# Designing a minibinder for nitrogen regulatory protein P-II

The target is nitrogen regulatory protein P-II: MKLYNVKLLTITCEILAQENIIEILKKHEITGYTTYEVDGNGARGLRGQGLKTEKNVKVEVIMREEKLQDIVEEISRTLFANYAIVLYVSDVGVLRPEKF

The starting binder is: EFEFIIDVDEEVEPRLKSLVIDVDPENNEISIDATFKDEDGDEDEDFSFSAPLSNSLVIAGSIDGIVFVLTRISDNTFDLQIYLAQ

Predicted starting complex, target first:
């Protein structure tokens, strides 16, 4: 059994940024992602300016490294000024890398 | 032990009230907690998040127009840059 290295992009953002995140993923031909709501207080989520409790969304997506740079660049360039967003990149192993 | 190389841009530094980076190897976690004065200087804005320690290479984010980028540059060393979004 052989594992192939790909990247996991994990994004936590305020709910208002979710649609913009998904549109960027779709623009780069990403269709496989997981999203779920998290509480800002209970899951160490983000808070918007002046708001004490907000719903945050977590988006998890696996992709090849070559797509990662363009996606992170577009998120940072177009969304960081206006939204609360945190992302991190991890190395992960997959059995079927051609699906990503 | 862990070392942090921290670079806070001069535009952000006056607004930064506290910055705590916590590395917890037992729970495989690294977290950042910070407090900033908002743009108007009227209220404090709190910021916190966490990520896995062992396989996170880069952590980047923004809140209230402030951008941070935390990069693991070696097994025991992180670089943290904080600046204003453009």
């Amino acid at each position: 059994m052989k594992l192939y290295n790909v990247k996991l992009l994990t994004i936590t953002c305020e709910i208002l940024a979710q649609e913009n995140i998904i549109e960027i993923l779709k623009k780069h031909e990403i269709t496989g992602y997981t999203t779920y709501e998290v509480d800002g207080n209970g899951a160490r989520g983000l808070r918007g300016q002046g708001l004490k409790t907000e719903k945050n969304v977590k988006v998890e997506v696996i992709m090849r490294e070559e797509k990662l740079q363009d996606i992170v660049e577009e998120i940072s360039r177009t969304l960081f000024a206006n939204y609360a967003i945190v992302l991190y990149v991890s190395d992960v192993g997959v059995l079927r890398p051609e699906k990503f | 032990e862990f070392e942090f190389i921290i670079d806070v841009d001069e535009e952000v530094e006056p607004r930064l009230k506290s910055l705590v980076i916590d590395v917890d190897p037992e729970n495989n976690e690294i977290s950042i907690d910070a407090t900033f004065k908002d743009e108007d200087g009227d209220e404090d804005e709190d910021f916190s998040f966490s990520a896995p320690l062992s396989n996170s290479l880069v952590i980047a984010g923004s809140i209230d127009g402030i951008v941070f980028v935390l990069t693991r540059i070696s097994d025991n060393t992180f670089d943290l840059q904080i600046y204003l979004a453009q």

All structures and binding effects here are model predictions, and experiments might show something different.

1. Binder S62 hydrogen-bonds to the target backbone at F80, Y83 and I85, F68 rests on target V86, and E45 has no lasting contact. Does E45K/S62T/F68W make a weaker binder? Yes, it is predicted to. No reliable pose emerges, and the blame cannot be pinned on one replacement.

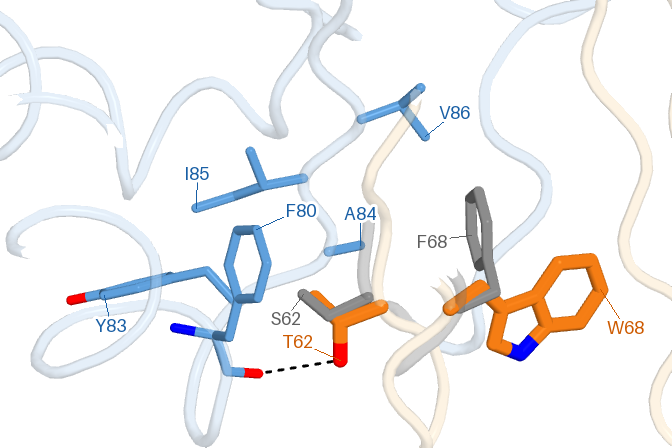
S62T and F68W near target F80, Y83, I85 and V86, with old side chains gray, new ones orange and target residues blue. Each close-up shows one of several predicted models, with close polar atoms joined by dashes; only those that persist from model to model count as bonds in the text.

2. Binder D64 sits in a loop without a stable target contact. Would D64H outcompete the starting design? Plausibly not; they look evenly matched. The histidine hydrogen-bonds to target E14, N82 and Y83, but the binder shifts and its S62 loses a bond to Y83. Gains and losses may cancel, and D64 stays.

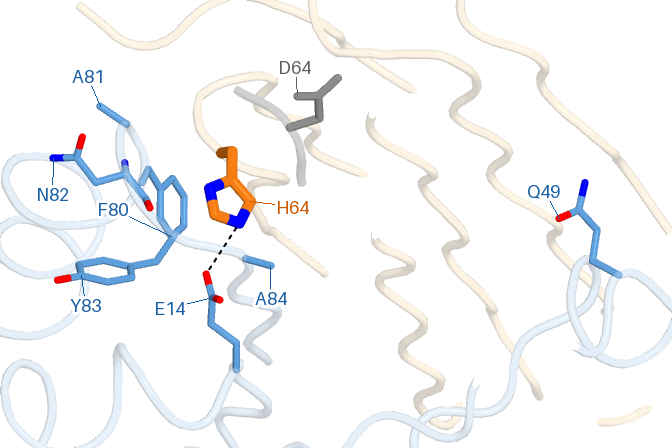
D64H with target E14, N82, Y83 and A84.

3. Binder D38, another loop residue, also makes no lasting contact. Is D38Y worth synthesizing for tighter binding? Likely so, by the prediction, and it becomes the current lead. The tyrosine only grazes target Q49, which hardly explains the gain.

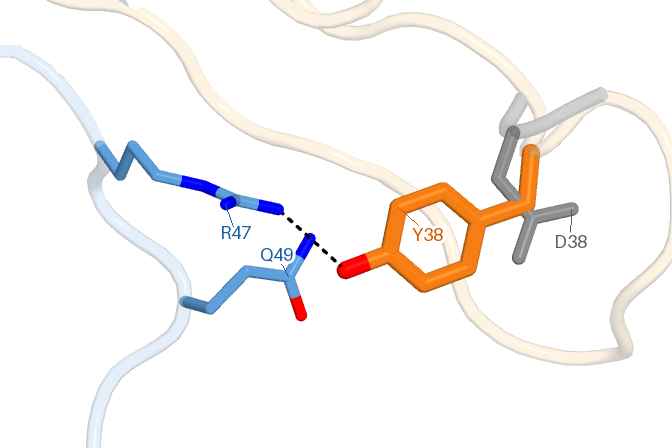
D38Y with target R47 and Q49.

4. Binder I63 brushes target R47 and A84. Is binding diminished in I63K? Yes, in the model. The lysine lies against A84, while binder F49 loses target Y88. Swapping a good strand former for a flexible, charged residue may be costly in this setting.

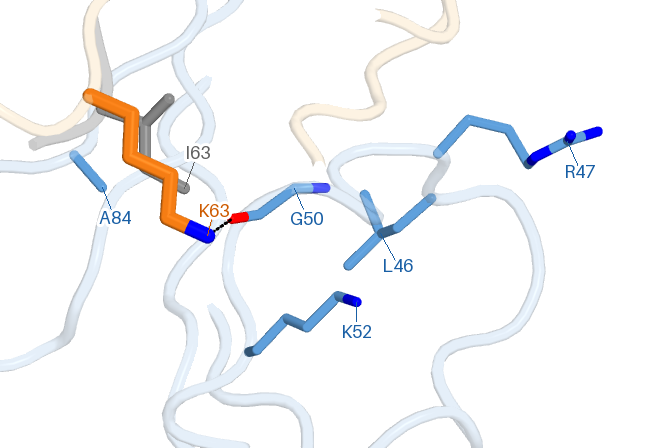
I63K with target R47 and A84.

5. Binder N55 leans on target S90 and hydrogen-bonds to the D91 backbone. Does N55A weaken binding? Yes, it is expected to. The alanine moves onto target Y88, and binder V58 loses its backbone bond to V89 as S56 gains one. Removing the polar side chain probably lets the strands slip.

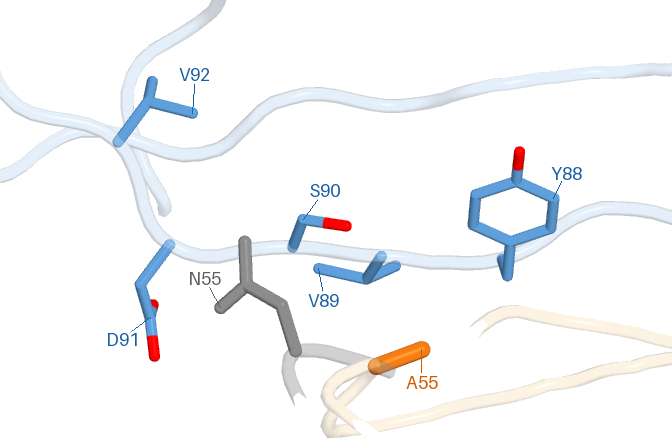
N55A with target Y88, S90 and D91.

6. Binder I59 rests against target Y88. Would I59F outcompete the current lead? No, it is predicted to lose. The phenylalanine still meets Y88, but binder F49 no longer does, and V58 loses its bond to target V89. The ring may crowd the paired strands.

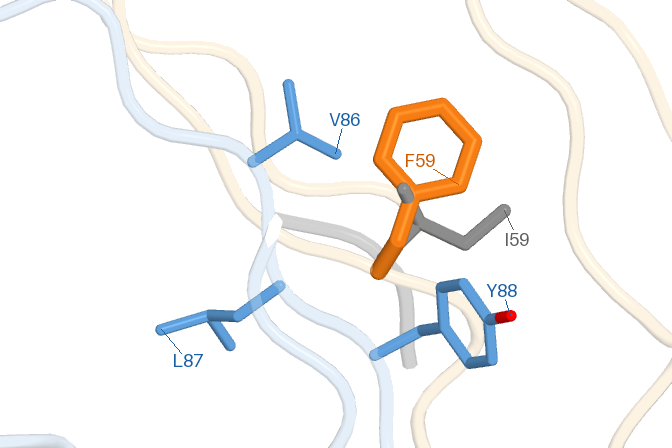
I59F with target V86, L87 and Y88.

7. Binder F49 covers target V86 and Y88. Is F49W worth making? No, it is modelled as binding worse. Tryptophan keeps V86 but trades Y88 for target G45, suggesting that the larger ring fits this hydrophobic patch less well.

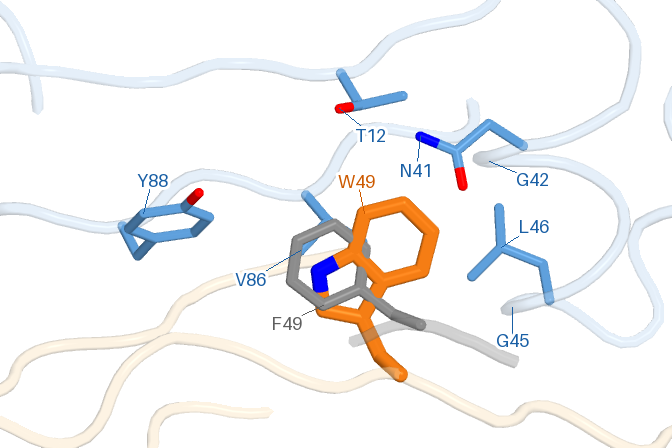
F49W with target G45, V86 and Y88.

8. Binder S50 skims target R44, I59 contacts Y88, and I63 lightly meets R47 and A84. Is binding diminished in S50A/I59V/I63K? Yes, according to the prediction. Alanine has no stable contact, valine retains Y88, and lysine reaches target Q49 and G50. I63K already loses alone, so the other two are not necessarily harmful.

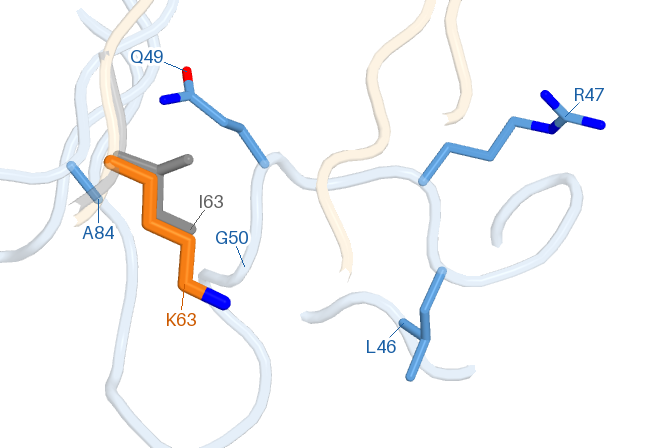
I63K, from the triple mutant, with target R47, Q49, G50 and A84.

9. Binder G61 grazes target F80, I85 and V86, I63 brushes R47 and A84, and T77 has no lasting contact. Does G61A/I63K/T77E make a weaker binder? No, a stronger one is predicted, and all three replacements enter the current lead. Alanine settles on target V86, lysine skims G50 and Y83, and glutamate stays clear. Binder L57 gains contact with target V89 and S90. The new methyl group may fill a gap and steady the strand, but G61A is never tested alone. Binder F49 loses Y88 here too, so that loss need not be decisive.

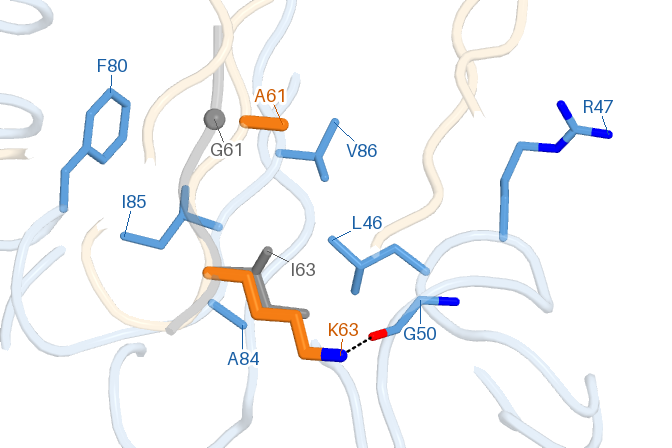
G61A and I63K with target G50, F80, I85 and V86.

10. Binder F47 now only brushes target G50. Would F47V outcompete the current lead? Plausibly not; the model has them about level, and F47 stays. Valine makes no stable contact, so the ring apparently contributes little at this stage.

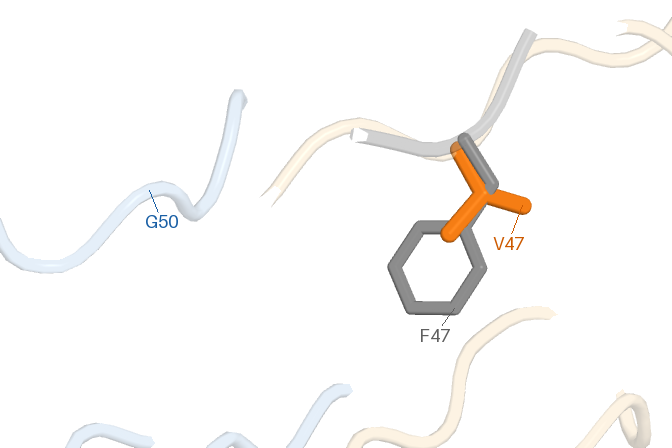
F47V with target G50.

11. Binder E29 makes glancing contact with target R47. Is E29W worth synthesizing? No, its computed binding is worse. Tryptophan finds no steady partner, the binder shifts, and its L57 side chain leaves target V89 and S90. Losing a negative charge near the arginine may contribute.

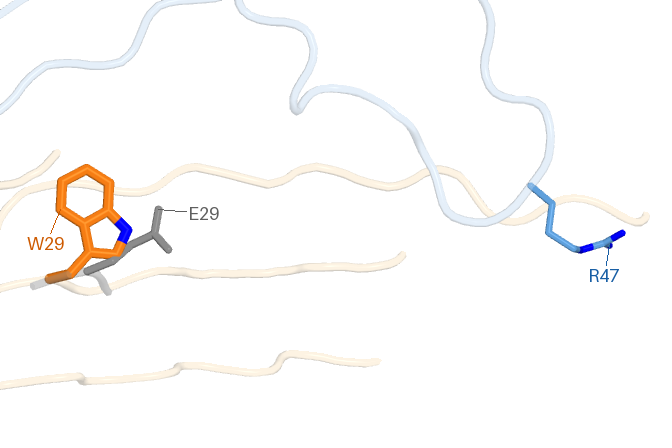
E29W with target R47.

12. Binder N55 contacts target S90, S56 grazes Y88 and V89, and I59 lies on Y88. Is binding diminished in N55A/S56N/I59V? Yes, it is expected to fall. Alanine meets target Y88, asparagine hydrogen-bonds to V89 and D91, and valine takes over the backbone bond to L87. The strand seems to slide by one residue, echoing the slip with N55A alone, though the three effects cannot be separated.

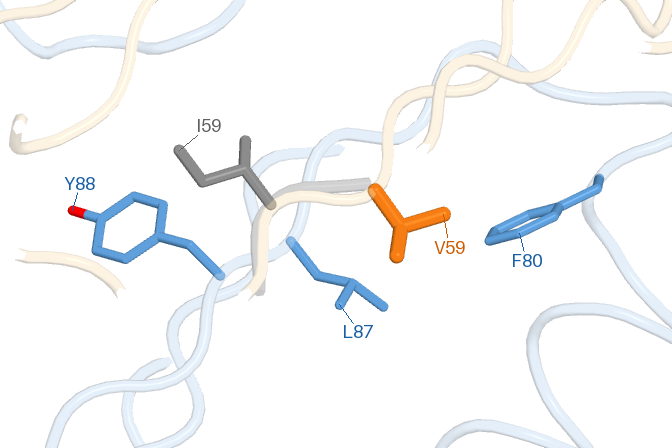
I59V, from the triple mutant, with target F80, L87 and Y88.

13. Binder P52 sits against target Y88. Does P52E make a weaker binder? Yes, the prediction is far weaker. Glutamate still touches Y88, but binder L57 loses its packing on target V89 and S90. Proline probably offers the ring a better nonpolar surface, and its rigidity may hold the following loop in place.

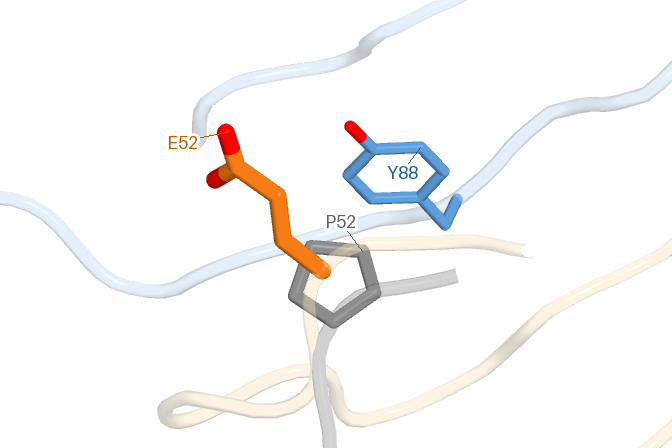
P52E with target Y88.

14. Binder S62 touches target F80 and hydrogen-bonds to the backbone of Y83 and I85. Would S62P outcompete the current lead? No, it is predicted to lose badly. Proline merely skims target Y83 and A84, and the binder shifts, pulling its F49 and A51 off target V86 and Y88. With neither a hydroxyl nor a backbone NH, proline likely breaks this end of the strand pairing.

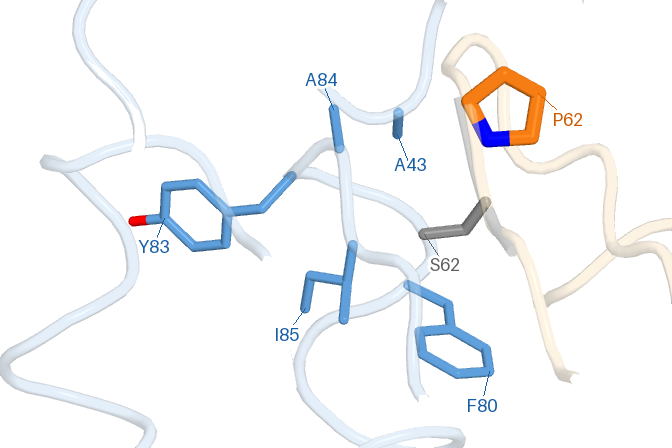
S62P with target F80, Y83, A84 and I85.

15. Binder V58 contacts target V89 through both its side chain and a backbone hydrogen bond. Is V58Q worth making? No, the model expects poorer binding. Glutamine only brushes target L87, Y88 and V89, and binder L57 loses its hold on V89 too. A branched, hydrophobic residue probably suits this strand better than a long polar one.

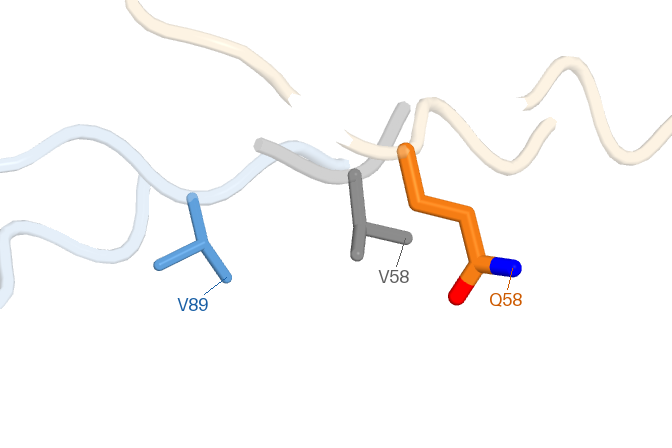
V58Q with target V89.

16. Binder A60 nestles against target F80 and L87, pairing with the L87 backbone. Is binding diminished in A60W? Yes, it is computed to be. Tryptophan ends up on target V86, the binder shifts, and its V58 loses the bond to V89. The space that holds a methyl group is probably too small for an indole.

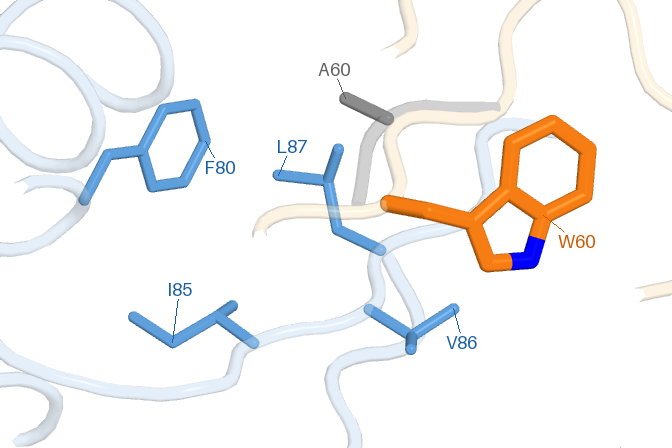
A60W with target F80, V86 and L87.

17. Binder F68 no longer has a stable target contact. Does F68I weaken binding? No, it is predicted to strengthen it, and the replacement is kept. Isoleucine makes no lasting contact either, so the interface offers no direct explanation. It may suit the binder's own sheet better.

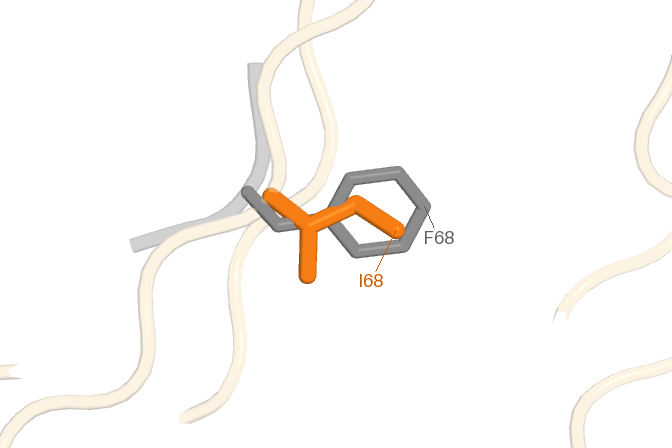
F68I, with no target residue close enough to be drawn.

The best design carries D38Y/G61A/I63K/F68I/T77E and is predicted, in a confident pose, to bind far better than the start: EFEFIIDVDEEVEPRLKSLVIDVDPENNEISIDATFKYEDGDEDEDFSFSAPLSNSLVIAASKDGIVIVLTRISDNEFDLQIYLAQ

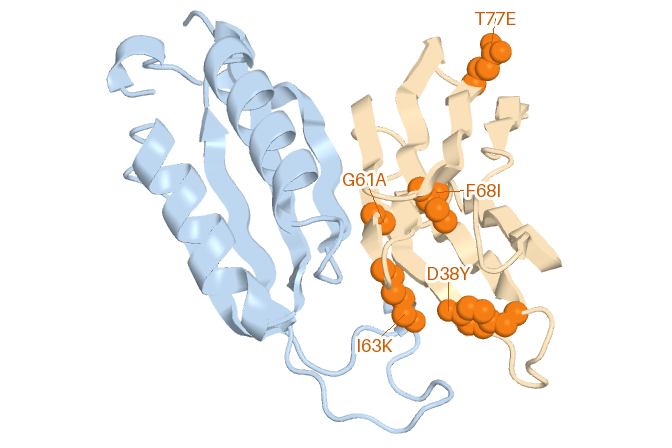
The final complex, with the target pale blue, the binder pale orange and the side chains that differ from the start as orange spheres.

What, then, does this target want? The predictions favor a binder strand that pairs with the target strand from I85 to V89. Binder L57 and V58 bond to the backbone of target V89, A60 to L87, and S62 to I85. Along that strand they favor aliphatic side chains at 57 to 59, small ones at 60 and 61, and serine at 62, whose hydroxyl can reach the target backbone.

They also favor nonpolar cover around the pairing: binder F49 and A61 on target V86, binder A51, P52 and I59 on target Y88, and binder A60, V67 and A85 on target F80. Asparagine at binder position 55 appears to help keep the strands aligned. Y38 and I68 each improve predicted binding with little or no target contact.

The predictions disfavor larger aromatics at binder positions 29, 49, 59 and 60, glutamine at 58 and, most strongly, glutamate at 52 or proline at 62. New contacts are no guarantee of better predicted binding, especially when they push the paired strands out of register.